Interviewer: A phenylalanine on a helix, flanked by loops bearing more aromatic rings, marks this site on a bacterial DUF7710 domain-containing protein.

The target sequence is: MIKVNMEEIWVFNGAMARFPSGIFFSLDNAKDWIKENRLTGVLTKYPVNKGVYDWAIENNFFCAIEDKHKTPSFIGGFTCASMEHLHFEDGVED

The starting minibinder, 88 residues long, is: DPELRRLFKEFLKDENVEAYIDHVLRQTRKSNMTPREAARKLKMLKKNMVMYVANFFRGRISWRMVKRVAALAQEYIAREYRKALRER

In silico complex, binder last:
């Protein structure tokens, strides 16, 4: 039985795309793929088995002090730039 | 550029952006950072603004325009951050 350690994943969103186009366990593999294809966009490290909203609160990157911050629409649409991220233009990291 | 300003104003009204900026400024007002730490934090905030702009406009406007809106967002956070530091 093979067990996969998924402590860290990297998600690529192309600058002109509404949806992610790649998910990688290896940062180096993600960078190679972005470089090879001369991609422009953002590569973001996501928490695993935890929502971004919960992750941000646990790490003190956000505090839900207003009722609107606790609604399903806010939680479900939540993102946080404190997640580690790398920017690429034409395959080259900024 | 009226279109650039319109896009920037739209960006600033986004709930995620608003919540992030408000959180950062509140934490900054409570902070006891050295000048070196404060400078390092500002560099990070500017990078984070680019991510928020890119995320907000994904698939809607050109990458060139994303970079232009991001420049305004970086100027904005820098001004607000410096103001918050003075208010400590």
């Amino acid at each position: 039985m093979i067990k996969v350690n998924m402590e860290e994943i990297w998600v690529f969103n192309g600058a002109m795309a509404r949806f992610p186009s790649g998910i990688f366990f290896s940062l180096d593999n993600a960078k190679d793929w972005i470089k090879e294809n001369r991609l422009t966009g953002v590569l973001t490290k996501y928490p695993v088995n935890k929502g971004v909203y919960d992750w941000a609160i646990e790490n003190n990157f956000f505090c839900a002090i207003e009722d609107k911050h606790k609604t399903p629409s806010f939680i479900g649409g939540f993102t946080c730039a404190s997640m580690e991220h790398l920017h690429f233009e034409d395959g080259v990291e900024d | 550029d009226p279109e650039l300003r319109r896009l920037f104003k739209e960006f600033l009204k986004d709930e995620n952006v608003e919540a992030y900026i408000d959180h950062v400024l509140r934490q900054t007002r409570k902070s006891n950072m050295t000048p070196r730490e404060a400078a390092r934090k500002l560099k990070m905030l500017k990078k984070n603004m680019v991510m928020y702009v890119a995320n907000f406009f994904r698939g809607r406007i050109s990458w060139r325009m994303v970079k232009r809106v991001a420049a305004l967002a970086q100027e904005y956070i820098a001004r607000e951050y410096r103001k918050a530091l003075r208010e400590r």

How do they meet?

Designer: Every structure and binding outcome here comes from computation, not measurement. Binder helix 2 lies against that phenylalanine, the target's F74, along with its F61 and F62. Helix 3 covers the target's T79 to A81 loop and nearby strands, while helix 4 reaches its A15 and E89.

Interviewer: What happens with A19H and R26A, both in helix 2?

Designer: Predicted binding is weaker. Originally, A19 nestles against target F62 and F74, and R26 rests on target I65. The variant has no reliable placement. Histidine may crowd the rings, but this step cannot separate the mutations.

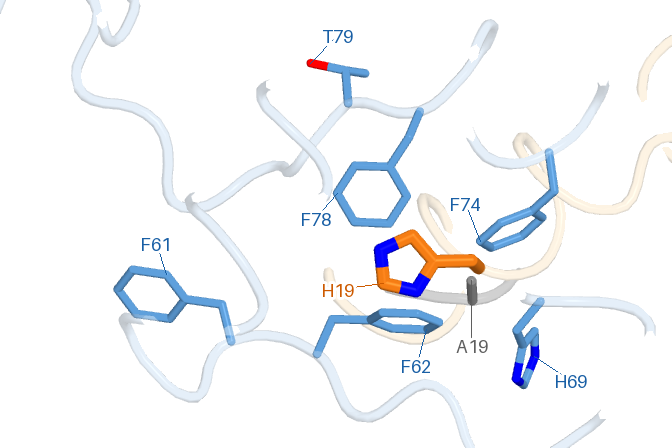
A19H is shown with the old side chain gray, the new one orange, and target residues including F62 and F74 blue. Here and below, any dashes link polar atoms that lie close in one sampled model; the text counts only contacts that most of the models share.

Interviewer: And A19V with Y52I, in helix 3?

Designer: That pair is predicted to bind far worse, with no dependable pose. Y52 normally lies on target C80 and A81 and hydrogen-bonds to the A81 backbone, which an isoleucine side chain cannot do. Valine may also be too bulky at position 19.

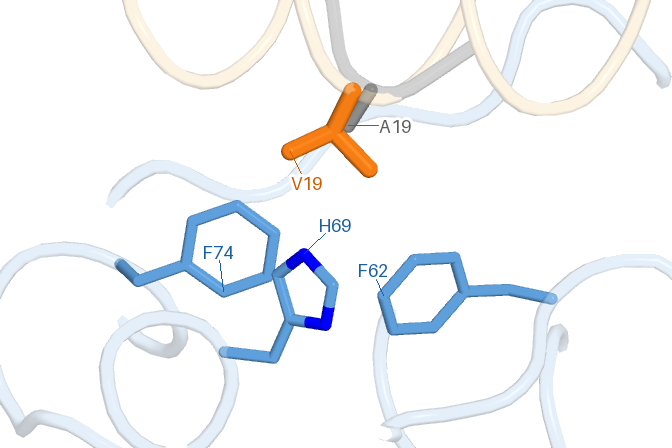
A19V appears beside target F62, H69 and F74.

Interviewer: What about Q27L in helix 2?

Designer: The prediction is essentially unchanged. Neither side chain keeps a contact with the target, and the start remains the running best.

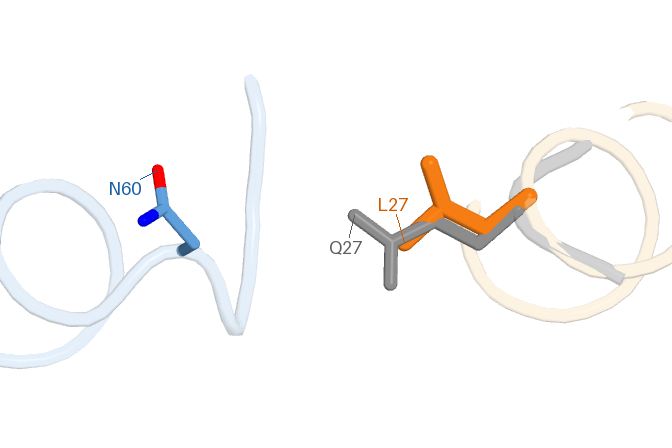
Q27L is drawn with target N60.

Interviewer: How does K67Y in helix 4 fare?

Designer: The predicted effect is negative. K67 forms a salt bridge with target E89. The variant's placement is uncertain, but neutral tyrosine cannot supply that charge pairing, a plausible cause.

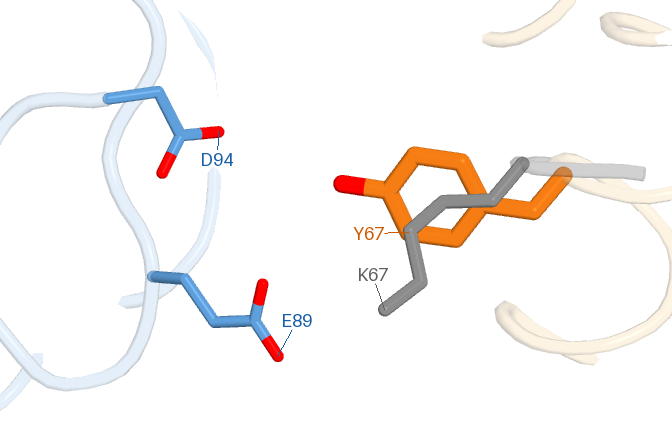
K67Y is shown with target E89 and D94.

Interviewer: What does N55M do in helix 3?

Designer: It is predicted to bind better and becomes the running best. Asparagine only grazes target T79, whereas methionine settles against target N13. The longer, flexible side chain seems to reach a surface that asparagine misses.

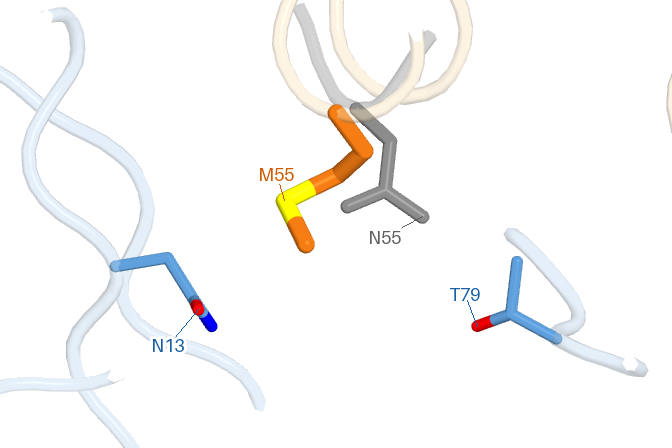
N55M appears with target N13 and T79.

Interviewer: And R58G, in the following loop?

Designer: Predicted binding stays about level, so R58 is retained. Arginine lies along target A17 and R18 and hydrogen-bonds to the R18 backbone, while glycine hardly reaches either. Those contacts apparently add little overall.

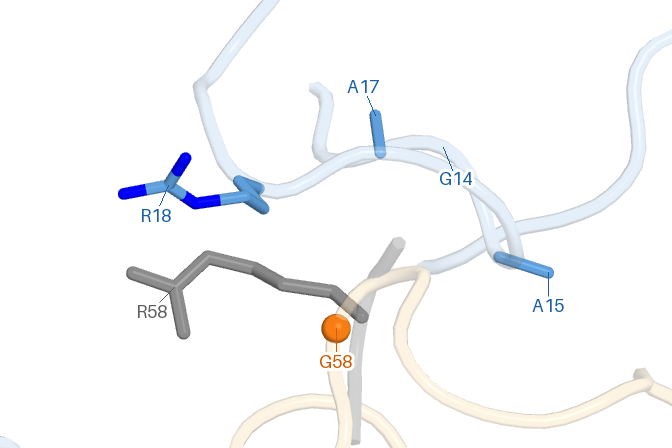
R58G is drawn with target G14, A15, A17 and R18.

Interviewer: What about E15I in helix 2?

Designer: By the model, it is far less likely to bind. E15 leans on target F74, and with isoleucine no convincing pose emerges. A hydrophobic residue might seem suited to that ring, so the contacts do not explain the loss.

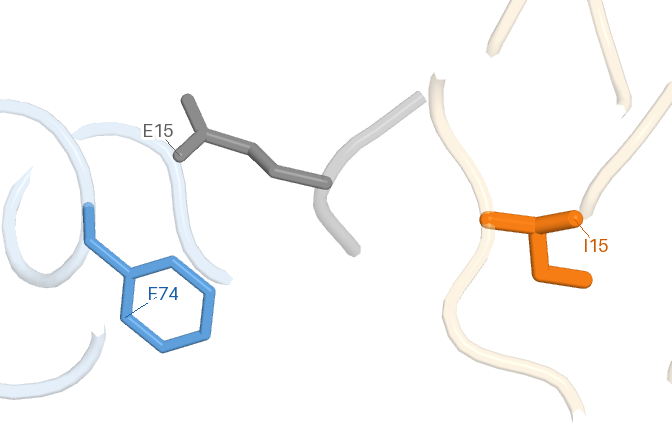
E15I is overlaid on the earlier design's pose beside target F74.

Interviewer: How does M51W in helix 3 turn out?

Designer: Predicted binding is far stronger, and it joins M55 in the running best. Methionine touches target A81 and H85. Tryptophan keeps those, extends across target T44, T79, C80, M83 and H87, and hydrogen-bonds to T44. Its broad ring probably fills the space between loop and strands, with its NH offering a polar anchor. Binder N16 also gains packing against target T79.

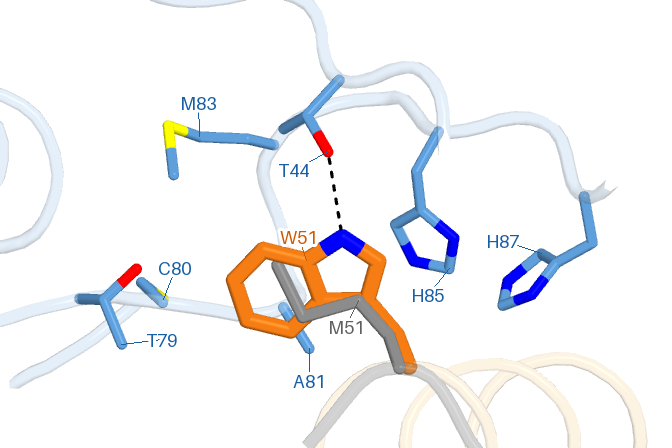
M51W appears among target T44, T79, C80, A81, M83, H85 and H87.

Interviewer: And its neighbor, V50K?

Designer: The predicted effect is strongly negative. V50 sits against target H87, and the lysine variant cannot be placed reliably. A long, charged side chain may be hard to accommodate where a compact, nonpolar one fits.

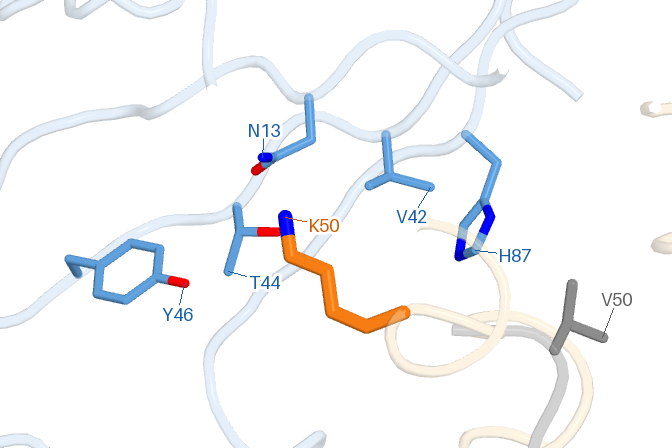
V50K is overlaid on the earlier design's pose near target T44, Y46 and H87.

Interviewer: What comes of K13R in helix 1, together with W51F?

Designer: This variant is predicted to bind worse. Position 13 has no lasting target contact either way. F51 reaches target V42, T44, C80, A81 and H85, but gives up T79, M83, H87 and the hydrogen bond to T44. Binder N16 also loses its bond to the target's G77 backbone.

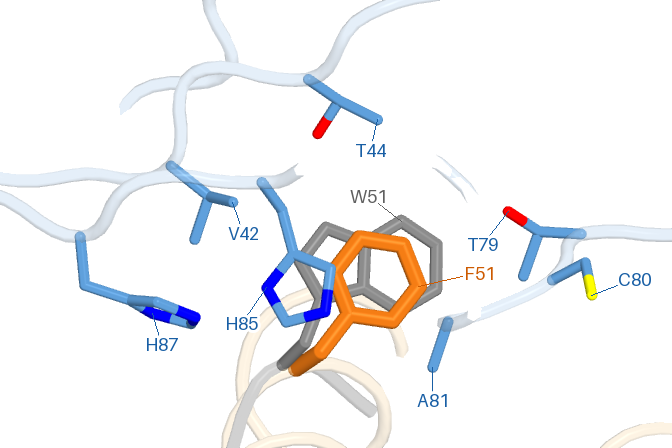
W51F is shown with target residues including V42, T44, A81 and H85.

Interviewer: And W51F alone?

Designer: Predicted binding is again weaker, so the loss does not require K13R. Phenylalanine makes the same contacts as in the previous step. Aromatic character alone seems insufficient without tryptophan's size or NH, and W51 stays.

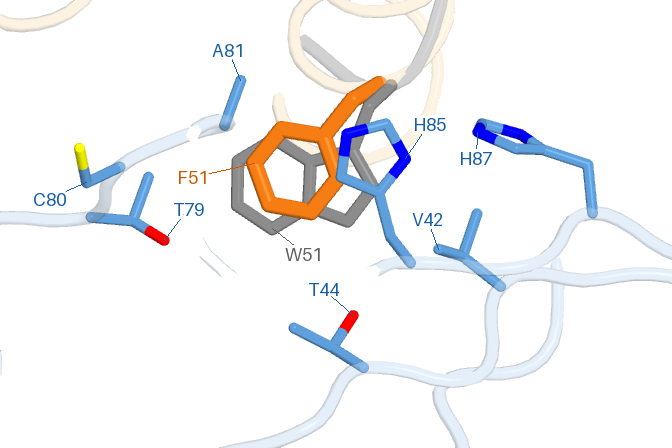
W51F alone appears with target residues including T44, T79, C80 and H87.

Interviewer: What does N16K do in helix 2?

Designer: It makes the design less likely to bind, by the model. N16 hydrogen-bonds to the backbone of target G77 and T79. Lysine rests against target G77 and F78 without those bonds, suggesting that the short amide better matches this stretch of backbone.

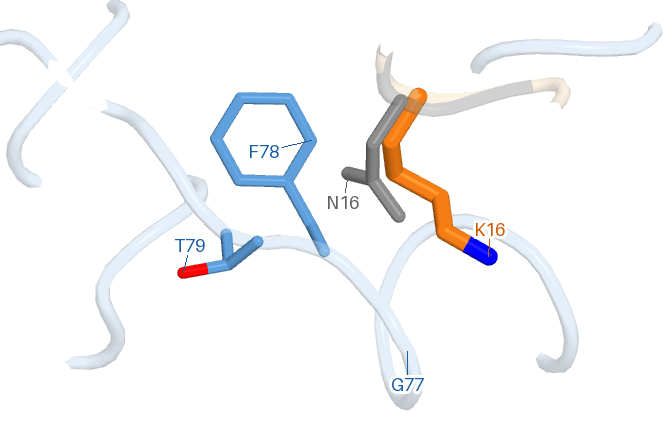
N16K is drawn with target G77, F78 and T79.

Interviewer: How about N48L in helix 3?

Designer: It is predicted to bind much worse. N48 touches target A81 and hydrogen-bonds to target H85; leucine keeps A81 and adds S82 but loses the bond. Binder Y20 gains contacts, yet binder E18 loses its salt bridge to target K68, and binder K47 its bond to the H85 backbone. The interface may shift as a whole.

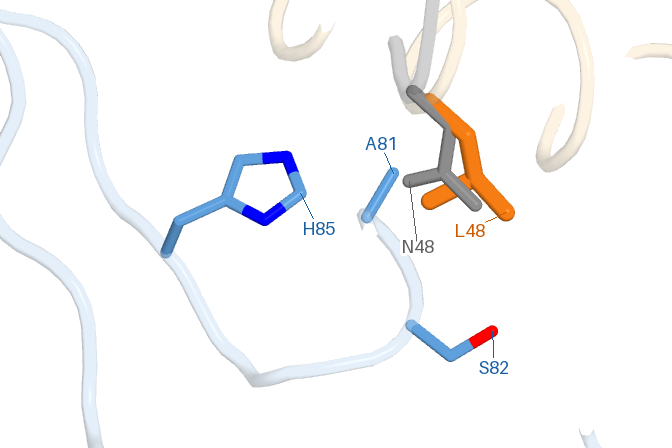
N48L appears beside target A81, S82 and H85.

Interviewer: What follows from R26G with the loop mutation S62R?

Designer: There is little predicted change, and neither is kept. Glycine gives up the contact with target I65, while position 62 only brushes target M16 either way. R26 looks dispensable, hinting that A19H causes the loss in the first step.

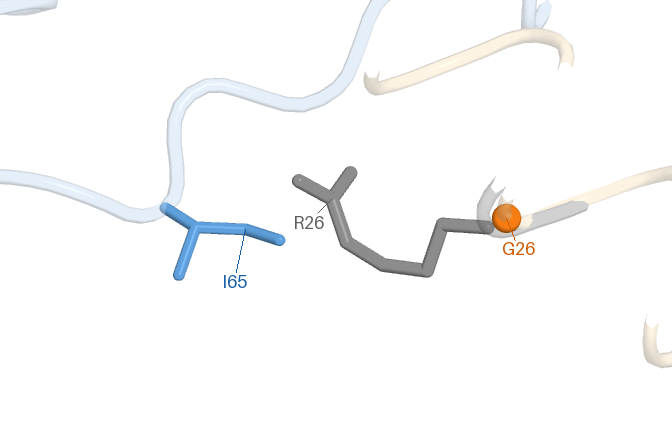
R26G is shown with target I65.

Interviewer: And A54V in helix 3 with V66I in helix 4?

Designer: The predicted effect is large and positive, and both enter the running best. A54 scarcely reaches target V42, whereas valine packs against it. V66 has no stable target contact, and isoleucine just skims target A15. Elsewhere, binder H23 gains a hydrogen bond to the target's N60 backbone, and binder W63 to target E89. Added nonpolar bulk plausibly tightens the fit, though neither mutation can take the credit alone.

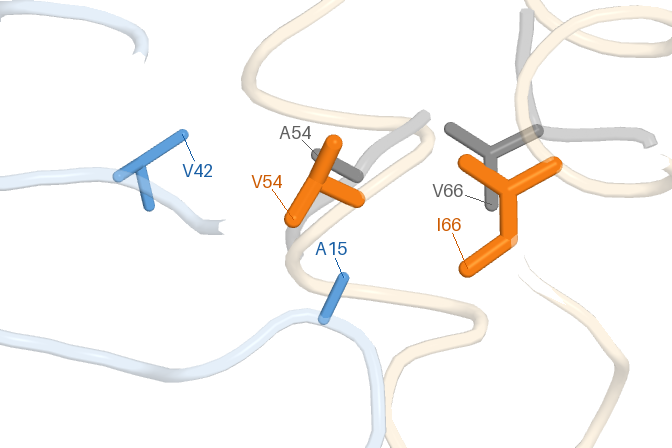
A54V and V66I are drawn with target A15 and V42.

Interviewer: What about E15P with W51Q?

Designer: Predicted binding is weaker. Proline still touches target F74. Glutamine hydrogen-bonds to target T44 and H87, but loses tryptophan's packing against T44, T79, C80 and M83. Hydrogen bonding may not replace the ring's surface, although proline could also disturb helix 2.

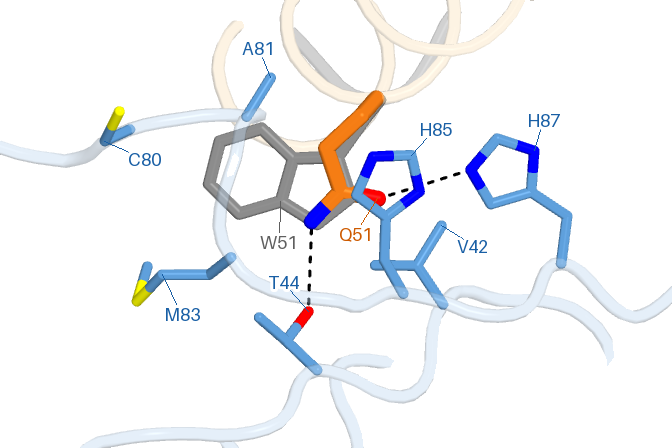
W51Q appears with target residues including T44, C80, M83 and H87.

Interviewer: Which design comes out best overall?

Designer: The one carrying M51W, A54V, N55M and V66I. It is predicted to bind far better than the start, with a confidently modelled interface.

Its sequence is: DPELRRLFKEFLKDENVEAYIDHVLRQTRKSNMTPREAARKLKMLKKNMVWYVVMFFRGRISWRMIKRVAALAQEYIAREYRKALRER

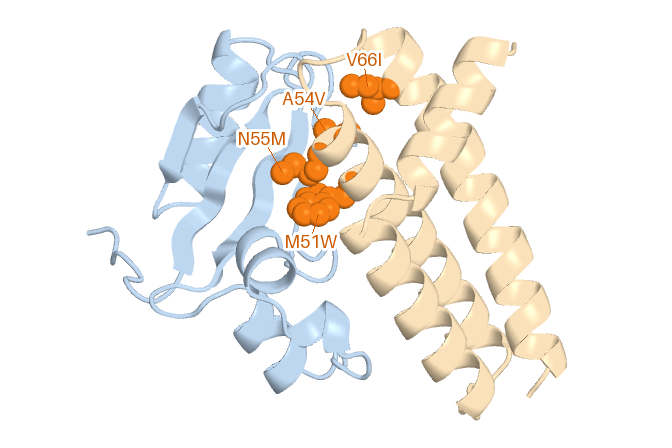
The whole complex shows the target pale blue, the binder pale orange, and side chains differing from the start as orange spheres.

Interviewer: What does this target want from a binder?

Designer: The predictions favor tryptophan at binder position 51, combining broad packing with a hydrogen bond to target T44. Around it they favor nonpolar side chains: compact V50, flexible M55, and V54 together with I66. Polar residues are preferred where they have specific partners, with N16 at the target's G77 and T79 backbone, N48 near its A81 and H85, and K67 opposite its E89.

They also favor keeping E15 and a small A19 against target F74, and Y52 against target C80 and A81, though the evidence for A19 and Y52 comes from paired mutations. Positions 26, 27, 58 and 62 appear more tolerant. The changes to avoid, by the model, are shrinking W51, putting lysine at position 50 or isoleucine at 15, and trading a well-placed amide or salt bridge for extra bulk.